# A nanobody against Salmonella profilin, mutation by mutation

One leucine on a strand of the target, profilin from Salmonella enterica, was shared by two loops of the starting nanobody. CDR1 and CDR2 both rested on it, while CDR3 hydrogen-bonded to the backbone farther along the same strand.

Target sequence: MQHVDIRSQIITGAWEIDSDMKFCELHGDVAEVFNDATKSFVGVKYSPVLYVGKQVVSGCNYMFVCKQILSTEHKDTHVVKMVVYKPVAGKAEILSVEQLL

Starting nanobody (VHH, 121 residues): QVQLVESGGGLVQAGGSLRLSCTASGYTSSILRMAWYRQAPGKERELVAAIFRSGITLYADSVKGRFTISRDNTKNTVSLQMDSLKPEDTAVYYCNARALNERTGLTEPFWGQGTQVTVSS

All structures and binding effects described here came from computation, and none was measured. Residues are numbered sequentially along each chain, without an antibody numbering scheme. Each variant was built from the incumbent, the best design up to that point, and compared with it. Mutations always refer to the binder.

## 1. G105V

This mutation put a branched side chain on Gly105 of CDR3, whose backbone hydrogen-bonded to target Tyr46 and Gln68. The modelled interface deteriorated, and the starting design remained the incumbent. The variant could not be placed reliably on the target. Glycine can approach closely and adopt backbone angles that valine resists, and either ability may have been needed here.

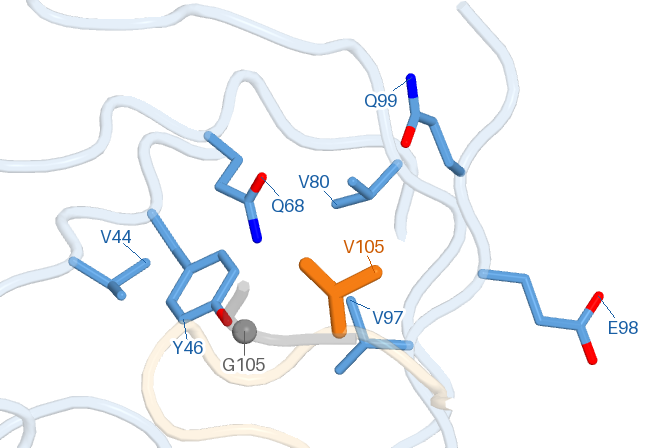
G105V laid onto the earlier design's pose near target Tyr46, Gln68 and Val97, with the old side chain in gray, the new one in orange and target residues in blue. The close-ups each come from a single predicted structure, whose polar contacts are dashed; some don't hold up in repeat predictions, and the text doesn't count them.

## 2. L106F

Leu106 of CDR3, which lay against target Val97, Glu98 and Gln99, became phenylalanine. The variant was inferior by the score and was dropped. Its position on the target was uncertain. Both side chains are hydrophobic, so the difficulty was probably shape, with a rigid ring fitting the strand less well than leucine's branches.

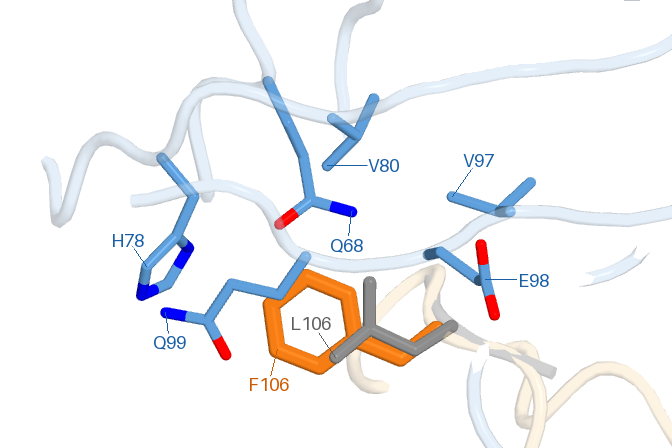
L106F with target Val97, Glu98 and Gln99.

## 3. R103S

Serine replaced Arg103, a CDR3 residue that only grazed target Leu70. The change was computed to be unfavorable and was not kept. No dependable binding mode emerged. So faint a contact does not explain the result, although arginine may have contributed through its charge or the shape of the loop.

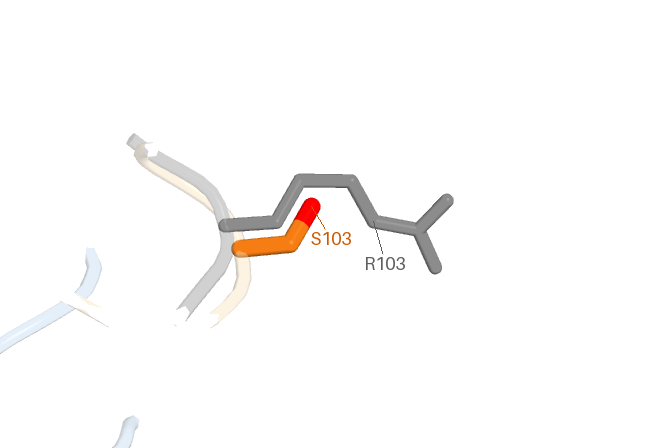
R103S, with no target residue close enough to be drawn.

## 4. L32I

In CDR1, Leu32 rested on target Ile94 and Leu95, and this variant exchanged it for its isomer. The modelled interface improved, making L32I the new incumbent.

Ile32 itself only brushed target Ile94, but the nanobody sat differently. Binder Arg33 now met target Leu95, and binder Phe52 and Ile56 reached target Glu93, while Ile56 left target Tyr85. The gain probably came from this repositioning, since the mutated residue touched less than before.

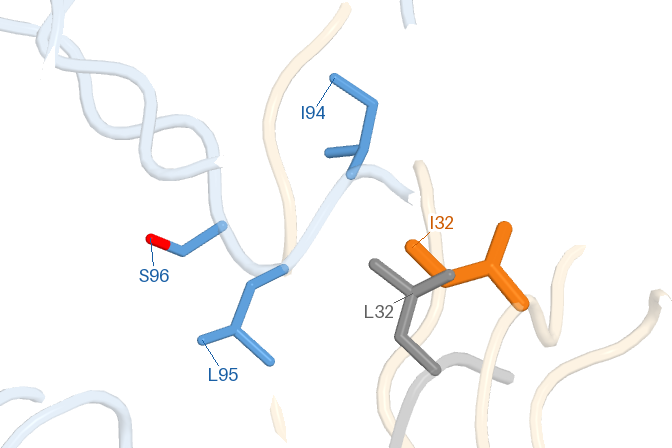
L32I beside target Ile94, Leu95 and Ser96.

## 5. T104W

Tryptophan took the place of Thr104 in CDR3, whose backbone hydrogen-bonded to target Gln68. By the score this variant was far inferior, and the incumbent stood. The model found no convincing placement. A large indole may have crowded the loop or changed the conformation that presented its backbone to the target.

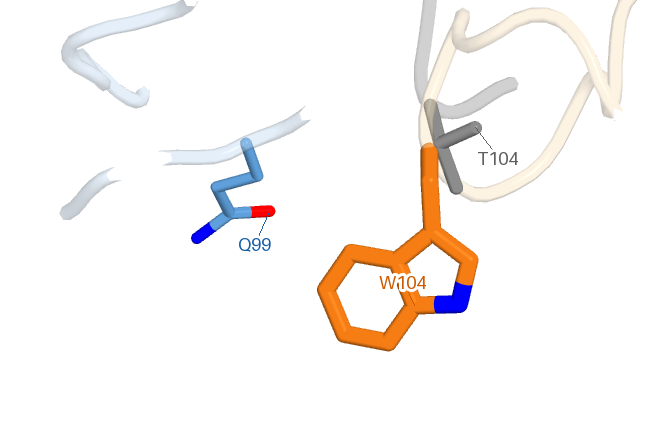
T104W laid onto the earlier design's pose, with target Gln99.

## 6. T107N

Thr107 of CDR3 lay against target Ser96 and Val97, paired backbone to backbone with Val97, and made a further hydrogen bond to that residue's main chain. Changing it to asparagine was computed to be strongly unfavorable, so threonine stayed. The resulting complex was poorly defined. Threonine's β-branch favors an extended backbone and holds a hydroxyl close to it, a geometry that asparagine probably could not reproduce.

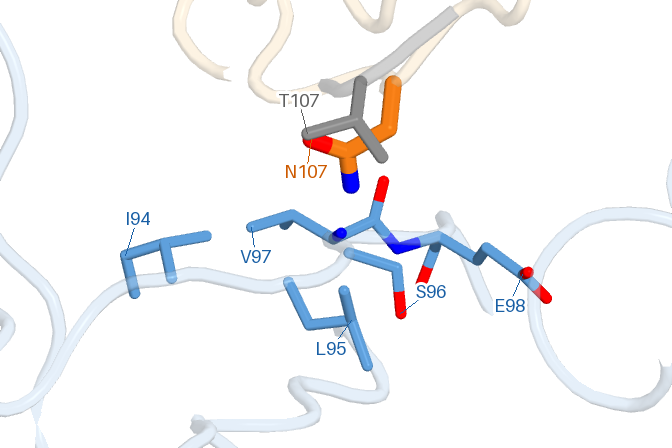
T107N laid onto the earlier design's pose, near target Ser96 and Val97.

## 7. G105V with Ile32 in place

Valine was tried again at Gly105, whose backbone still bonded to target Tyr46 and Gln68 in the L32I incumbent. The modelled interface deteriorated sharply, and the variant was discarded. Once more there was no trustworthy placement, suggesting that the adjustment in CDR1 had done nothing to ease the constraint in CDR3.

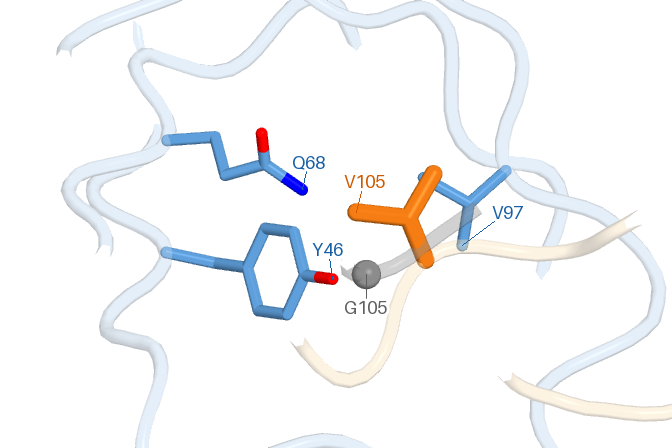
G105V laid onto the earlier design's pose, with target Tyr46, Gln68 and Val97.

## 8. L100I

Leu100 of CDR3, which leaned on target Phe41, became isoleucine. This variant was inferior by the score and went no further. Ile100 still met target Phe41, but the nanobody moved, separating binder Arg33 from target Leu95 and binder Ile56 from target Glu93. Branching nearer the backbone may have preserved the local contact at the expense of these others, both gained with L32I.

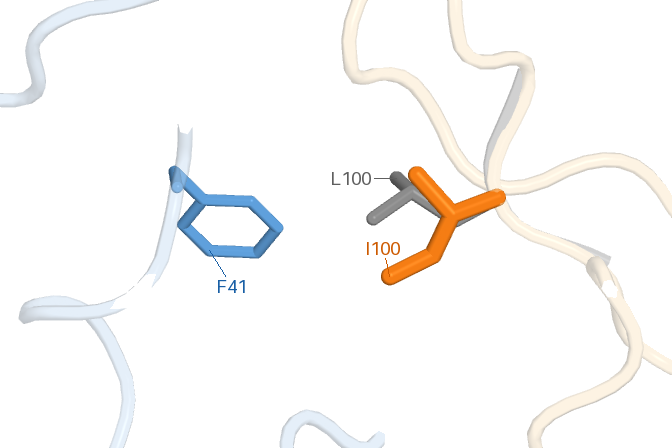
L100I next to target Phe41.

## 9. Y59R

Arginine replaced Tyr59 of CDR2, which had only a glancing contact with target Ser58. The modelled interface was essentially unchanged, and the incumbent was retained. Arg59 found no consistent partner. As the nanobody shifted, its Leu58 picked up target Ile6 and its Ile56 lost target Pro87, an exchange that may have balanced out.

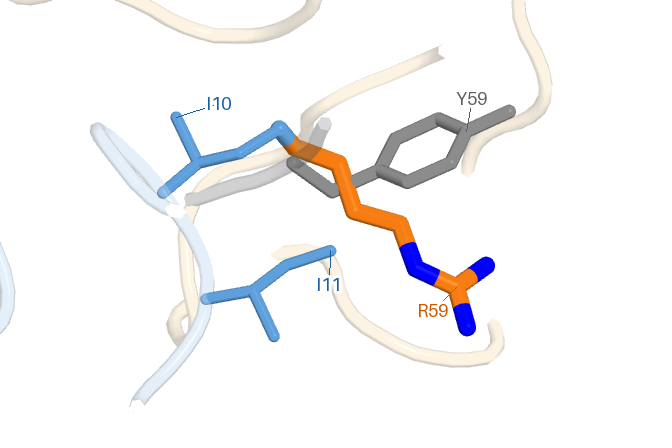
Y59R with target Ile10 and Ile11, the old binder laid onto the new pose.

## 10. S54G and P109Y

Ser54 of CDR2, hydrogen-bonded to target Glu93, became glycine, while Pro109 of CDR3, which had no regular target contact, became tyrosine. The pair was computed to be about neutral and was not adopted.

Gly54 merely skimmed target Glu93, and Tyr109 lightly touched target Leu95, Ser96 and Glu98. In the altered placement, binder Leu100 gained target Val97 and binder Arg33 lost target Leu95. Either the serine's bond mattered little or the new contacts compensated for it.

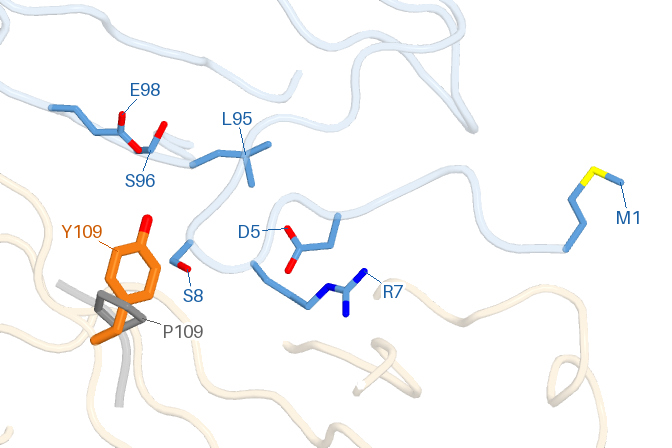
P109Y near target Leu95, Ser96 and Glu98.

## 11. I32F

Phenylalanine was introduced at Ile32, the CDR1 residue in light contact with target Ile94. The result was markedly inferior by the score, leaving isoleucine in place. No reliable arrangement of the complex was found. A light contact need not mean spare room, and the ring was probably too bulky for a position that had accepted both leucine and isoleucine.

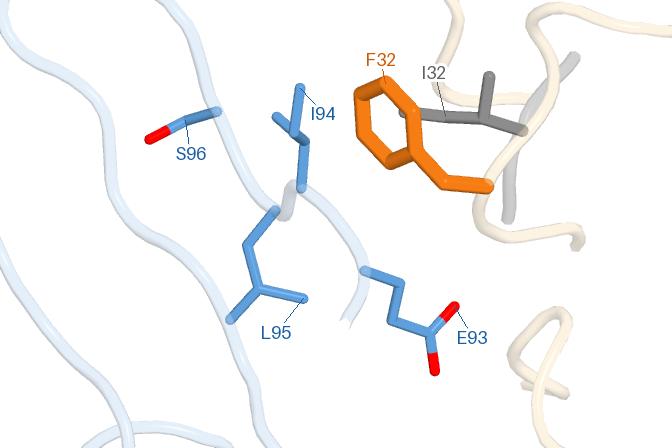
I32F beside target Glu93, Ile94, Leu95 and Ser96.

## 12. T107R

This variant put arginine at Thr107, the CDR3 residue that rested on target Ser96 and Val97 and bonded to the Val97 backbone. A large deterioration of the modelled interface followed, and the mutation was rejected. Its binding mode was unresolved. Arginine, like asparagine, lacks the β-branch and hydroxyl, which strengthened the inference that threonine's compact shape suited this backbone pairing.

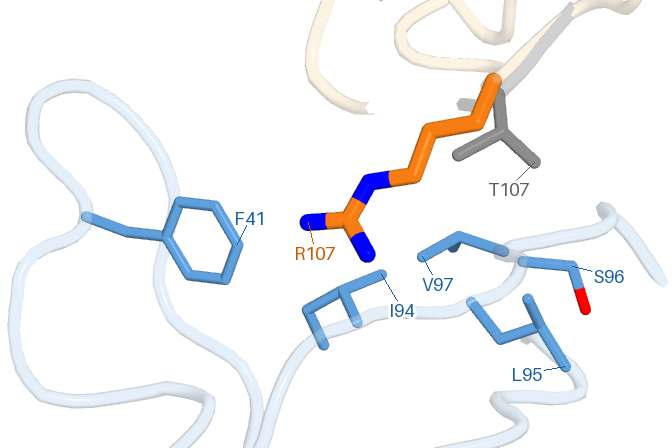
T107R laid onto the earlier design's pose, near target Phe41, Ser96 and Val97.

## 13. R33Y and S54R

Arg33 of CDR1, lying against target Leu95, became tyrosine, and Ser54 of CDR2, bonded to target Glu93, became arginine. Together they were computed to be unfavorable, and the incumbent held. The nanobody had no well-supported position, so there was no evidence of a salt bridge between Arg54 and the target glutamate. Arginine may have been too long there, but the two mutations could not be judged separately.

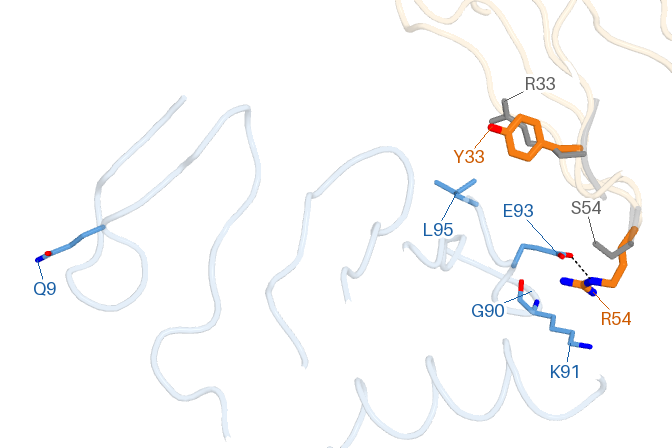
S54R and R33Y with target Lys91, Glu93 and Leu95.

## 14. S54N and L100A

Asparagine replaced Ser54, the partner of target Glu93, and alanine replaced Leu100, which covered target Phe41. The modelled interface deteriorated greatly, and neither mutation was carried forward. The variant's placement was doubtful. Stripping hydrophobic cover from the target phenylalanine was a plausible cause, given the sensitivity seen with L100I, though Asn54 may have shared the blame.

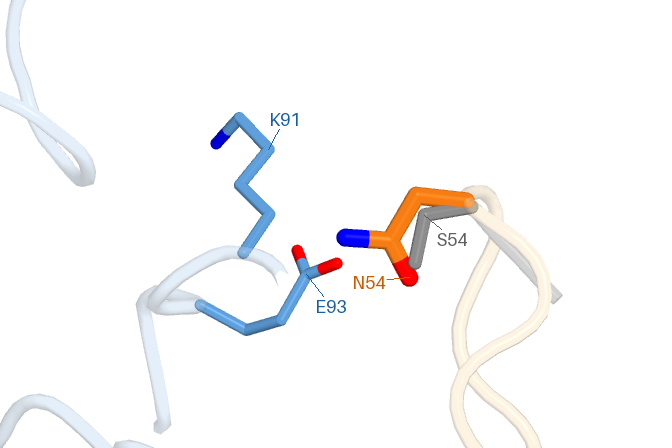
S54N laid onto the earlier design's pose, with target Lys91 and Glu93.

## 15. F52Y and G105D

Phe52 of CDR2, which contacted target Tyr85, Glu93 and Leu95, gained a hydroxyl, and Gly105, bonded through its backbone to target Tyr46 and Gln68, became aspartate. The score put this variant far below the incumbent, which stayed. No credible docked arrangement appeared. Losing the glycine could have been enough, as both valine variants suggested, so the effect of Tyr52 remained unknown.

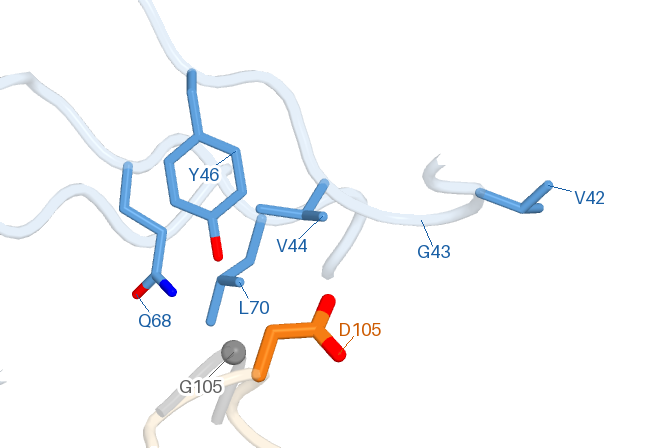
G105D near target Val44, Tyr46, Gln68 and Leu70.

## 16. F52Q and R98I

Here Phe52, with its contacts to target Tyr85, Glu93 and Leu95, became glutamine. Arg98 of CDR3, which lay on target Leu95 and hydrogen-bonded to its backbone, became isoleucine. The variant was roughly level by the score and was set aside.

Gln52 kept only target Leu95, which Ile98 just grazed. With the nanobody repositioned, its Ile56 traded target Glu93 for Tyr85, its Arg33 left target Leu95, and its Leu58 left target Tyr85. The contacts do not explain why these losses cost so little.

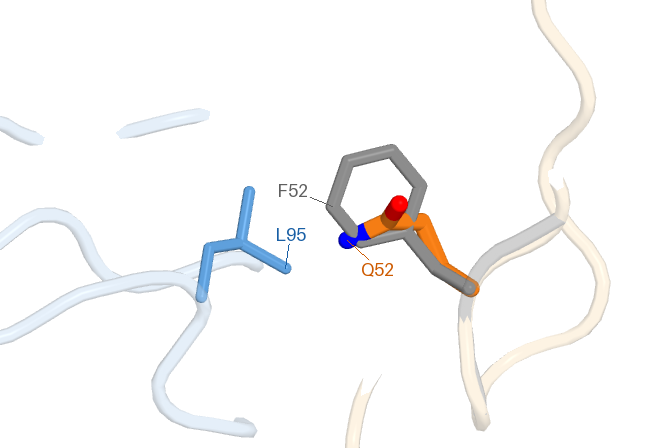
F52Q at target Leu95, the old binder laid onto the new pose.

## 17. R33Y and Y59R

Two earlier mutations were combined: tyrosine for Arg33, which rested on target Leu95, and arginine for Tyr59, which brushed target Ser58. The modelled interface improved greatly, and this variant became the incumbent.

Tyr33 both lay against target Leu95 and hydrogen-bonded to its backbone, while Arg59 formed main-chain hydrogen bonds with target Ser58. More of CDR2 engaged as well: Ile56 regained target Tyr85, Thr57 bonded to that tyrosine through its backbone, and Leu58 met target Val57. Binder Arg98 lost its packing against target Leu95.

Tyrosine's ring and hydroxyl plausibly suited a hydrophobic side chain with an accessible backbone. However, R33Y was never tested alone and had lost alongside S54R, while Y59R alone was neutral, so the credit belonged to the pair.

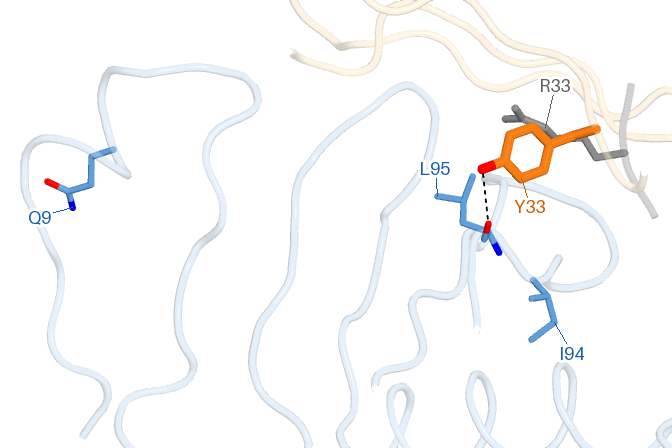
R33Y with target Gln9, Ile94 and Leu95.

## 18. Y33W

Tryptophan replaced Tyr33, which covered target Leu95 and bonded to its backbone. This was computed to be highly unfavorable, and tyrosine was kept.

Trp33 still touched target Leu95, but the hydrogen bond was gone and the nanobody moved. Binder Leu106 gained target Glu98, whereas binder Ile56 and Thr57 lost target Tyr85 and binder Leu58 lost target Val57. Aromatic character was apparently not enough, and tyrosine's size and hydroxyl probably helped seat CDR2.

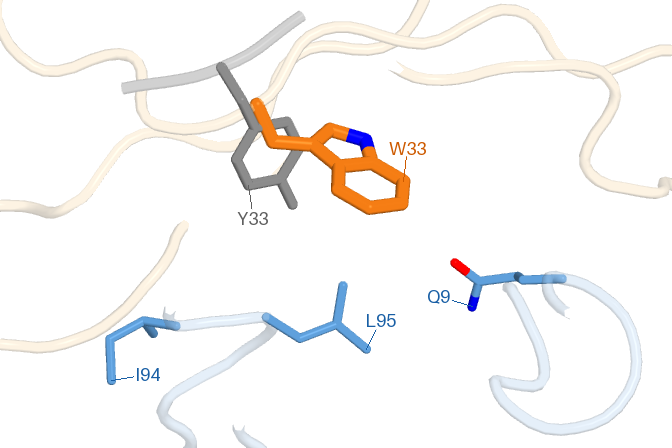
Y33W with target Gln9, Ile94 and Leu95.

## 19. I56A

Ile56 of CDR2, in contact with target Tyr85, Pro87 and Glu93, was shortened to alanine. The variant was superior by the score and became the incumbent. Ala56 retained only a faint contact with target Glu93, while binder Ile32 settled more fully against target Ile94. Removing bulk may have relieved crowding and allowed a closer fit in CDR1.

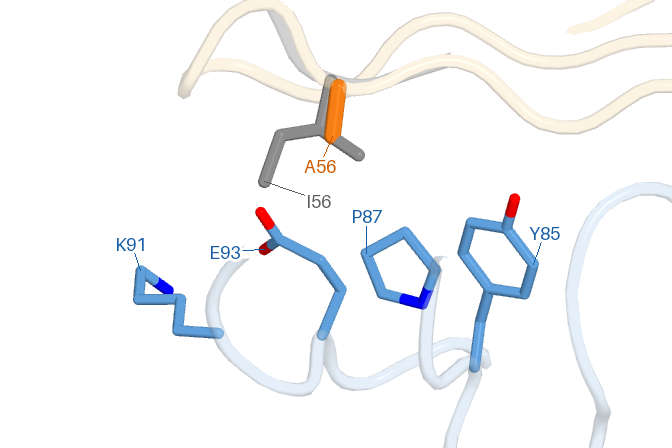
I56A near target Tyr85, Pro87 and Glu93.

## The final design

The best design overall carried L32I, R33Y, I56A and Y59R. It was far superior to the start by the score, and its interface was predicted with confidence.

Final sequence: QVQLVESGGGLVQAGGSLRLSCTASGYTSSIIYMAWYRQAPGKERELVAAIFRSGATLRADSVKGRFTISRDNTKNTVSLQMDSLKPEDTAVYYCNARALNERTGLTEPFWGQGTQVTVSS

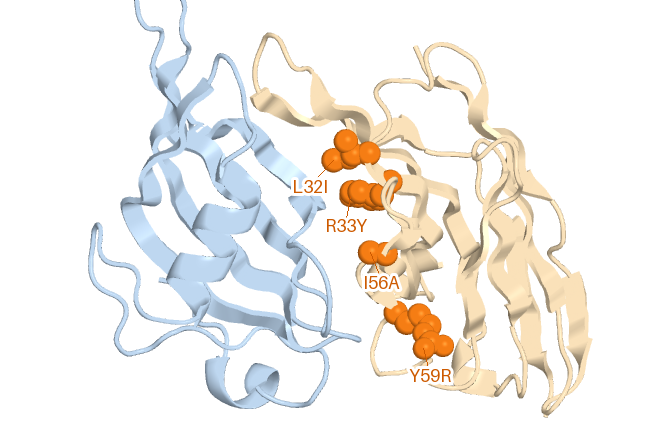
The whole final complex, with the target in pale blue, the binder in pale orange and the side chains that differ from the start as orange spheres.

## What the predictions favor on this target

The predictions favored a binder that engaged both the backbone and the side chains of the target strand from Glu93 to Gln99. In CDR3, that meant threonine at 107 to pair with target Val97 and leucine at 106 against target Val97 and Gln99. Thr104 and Gly105 offered their backbones to target Gln68, with the glycine also reaching Tyr46, and Leu100 covered target Phe41. Arg103 was worth keeping despite its slight contact.

In CDR1, the preferred residues were a compact aliphatic isoleucine at 32, against target Ile94, and tyrosine at 33, packing and hydrogen-bonding at target Leu95. That tyrosine succeeded together with Arg59.

CDR2 did best with a small side chain at 56, a leucine at 58 against target Val57 and Tyr85, and main-chain bonds from Thr57 to target Tyr85 and from Arg59 to target Ser58. Binder Phe52, Ser54 and Arg98 also made contacts, including a salt bridge from Arg98 to target Glu98, but each had been replaced in a double variant without a clear computed penalty. Framework Asp61 met target Thr12 and was never varied.

The predictions argued against adding a side chain at binder position 105, replacing Thr107 or Leu100, placing large rings at 32, 104 or 106, and enlarging Tyr33 to tryptophan. Fit appeared to matter more than contact area, since both single mutations that improved the modelled interface touched less of the target than the residues they replaced.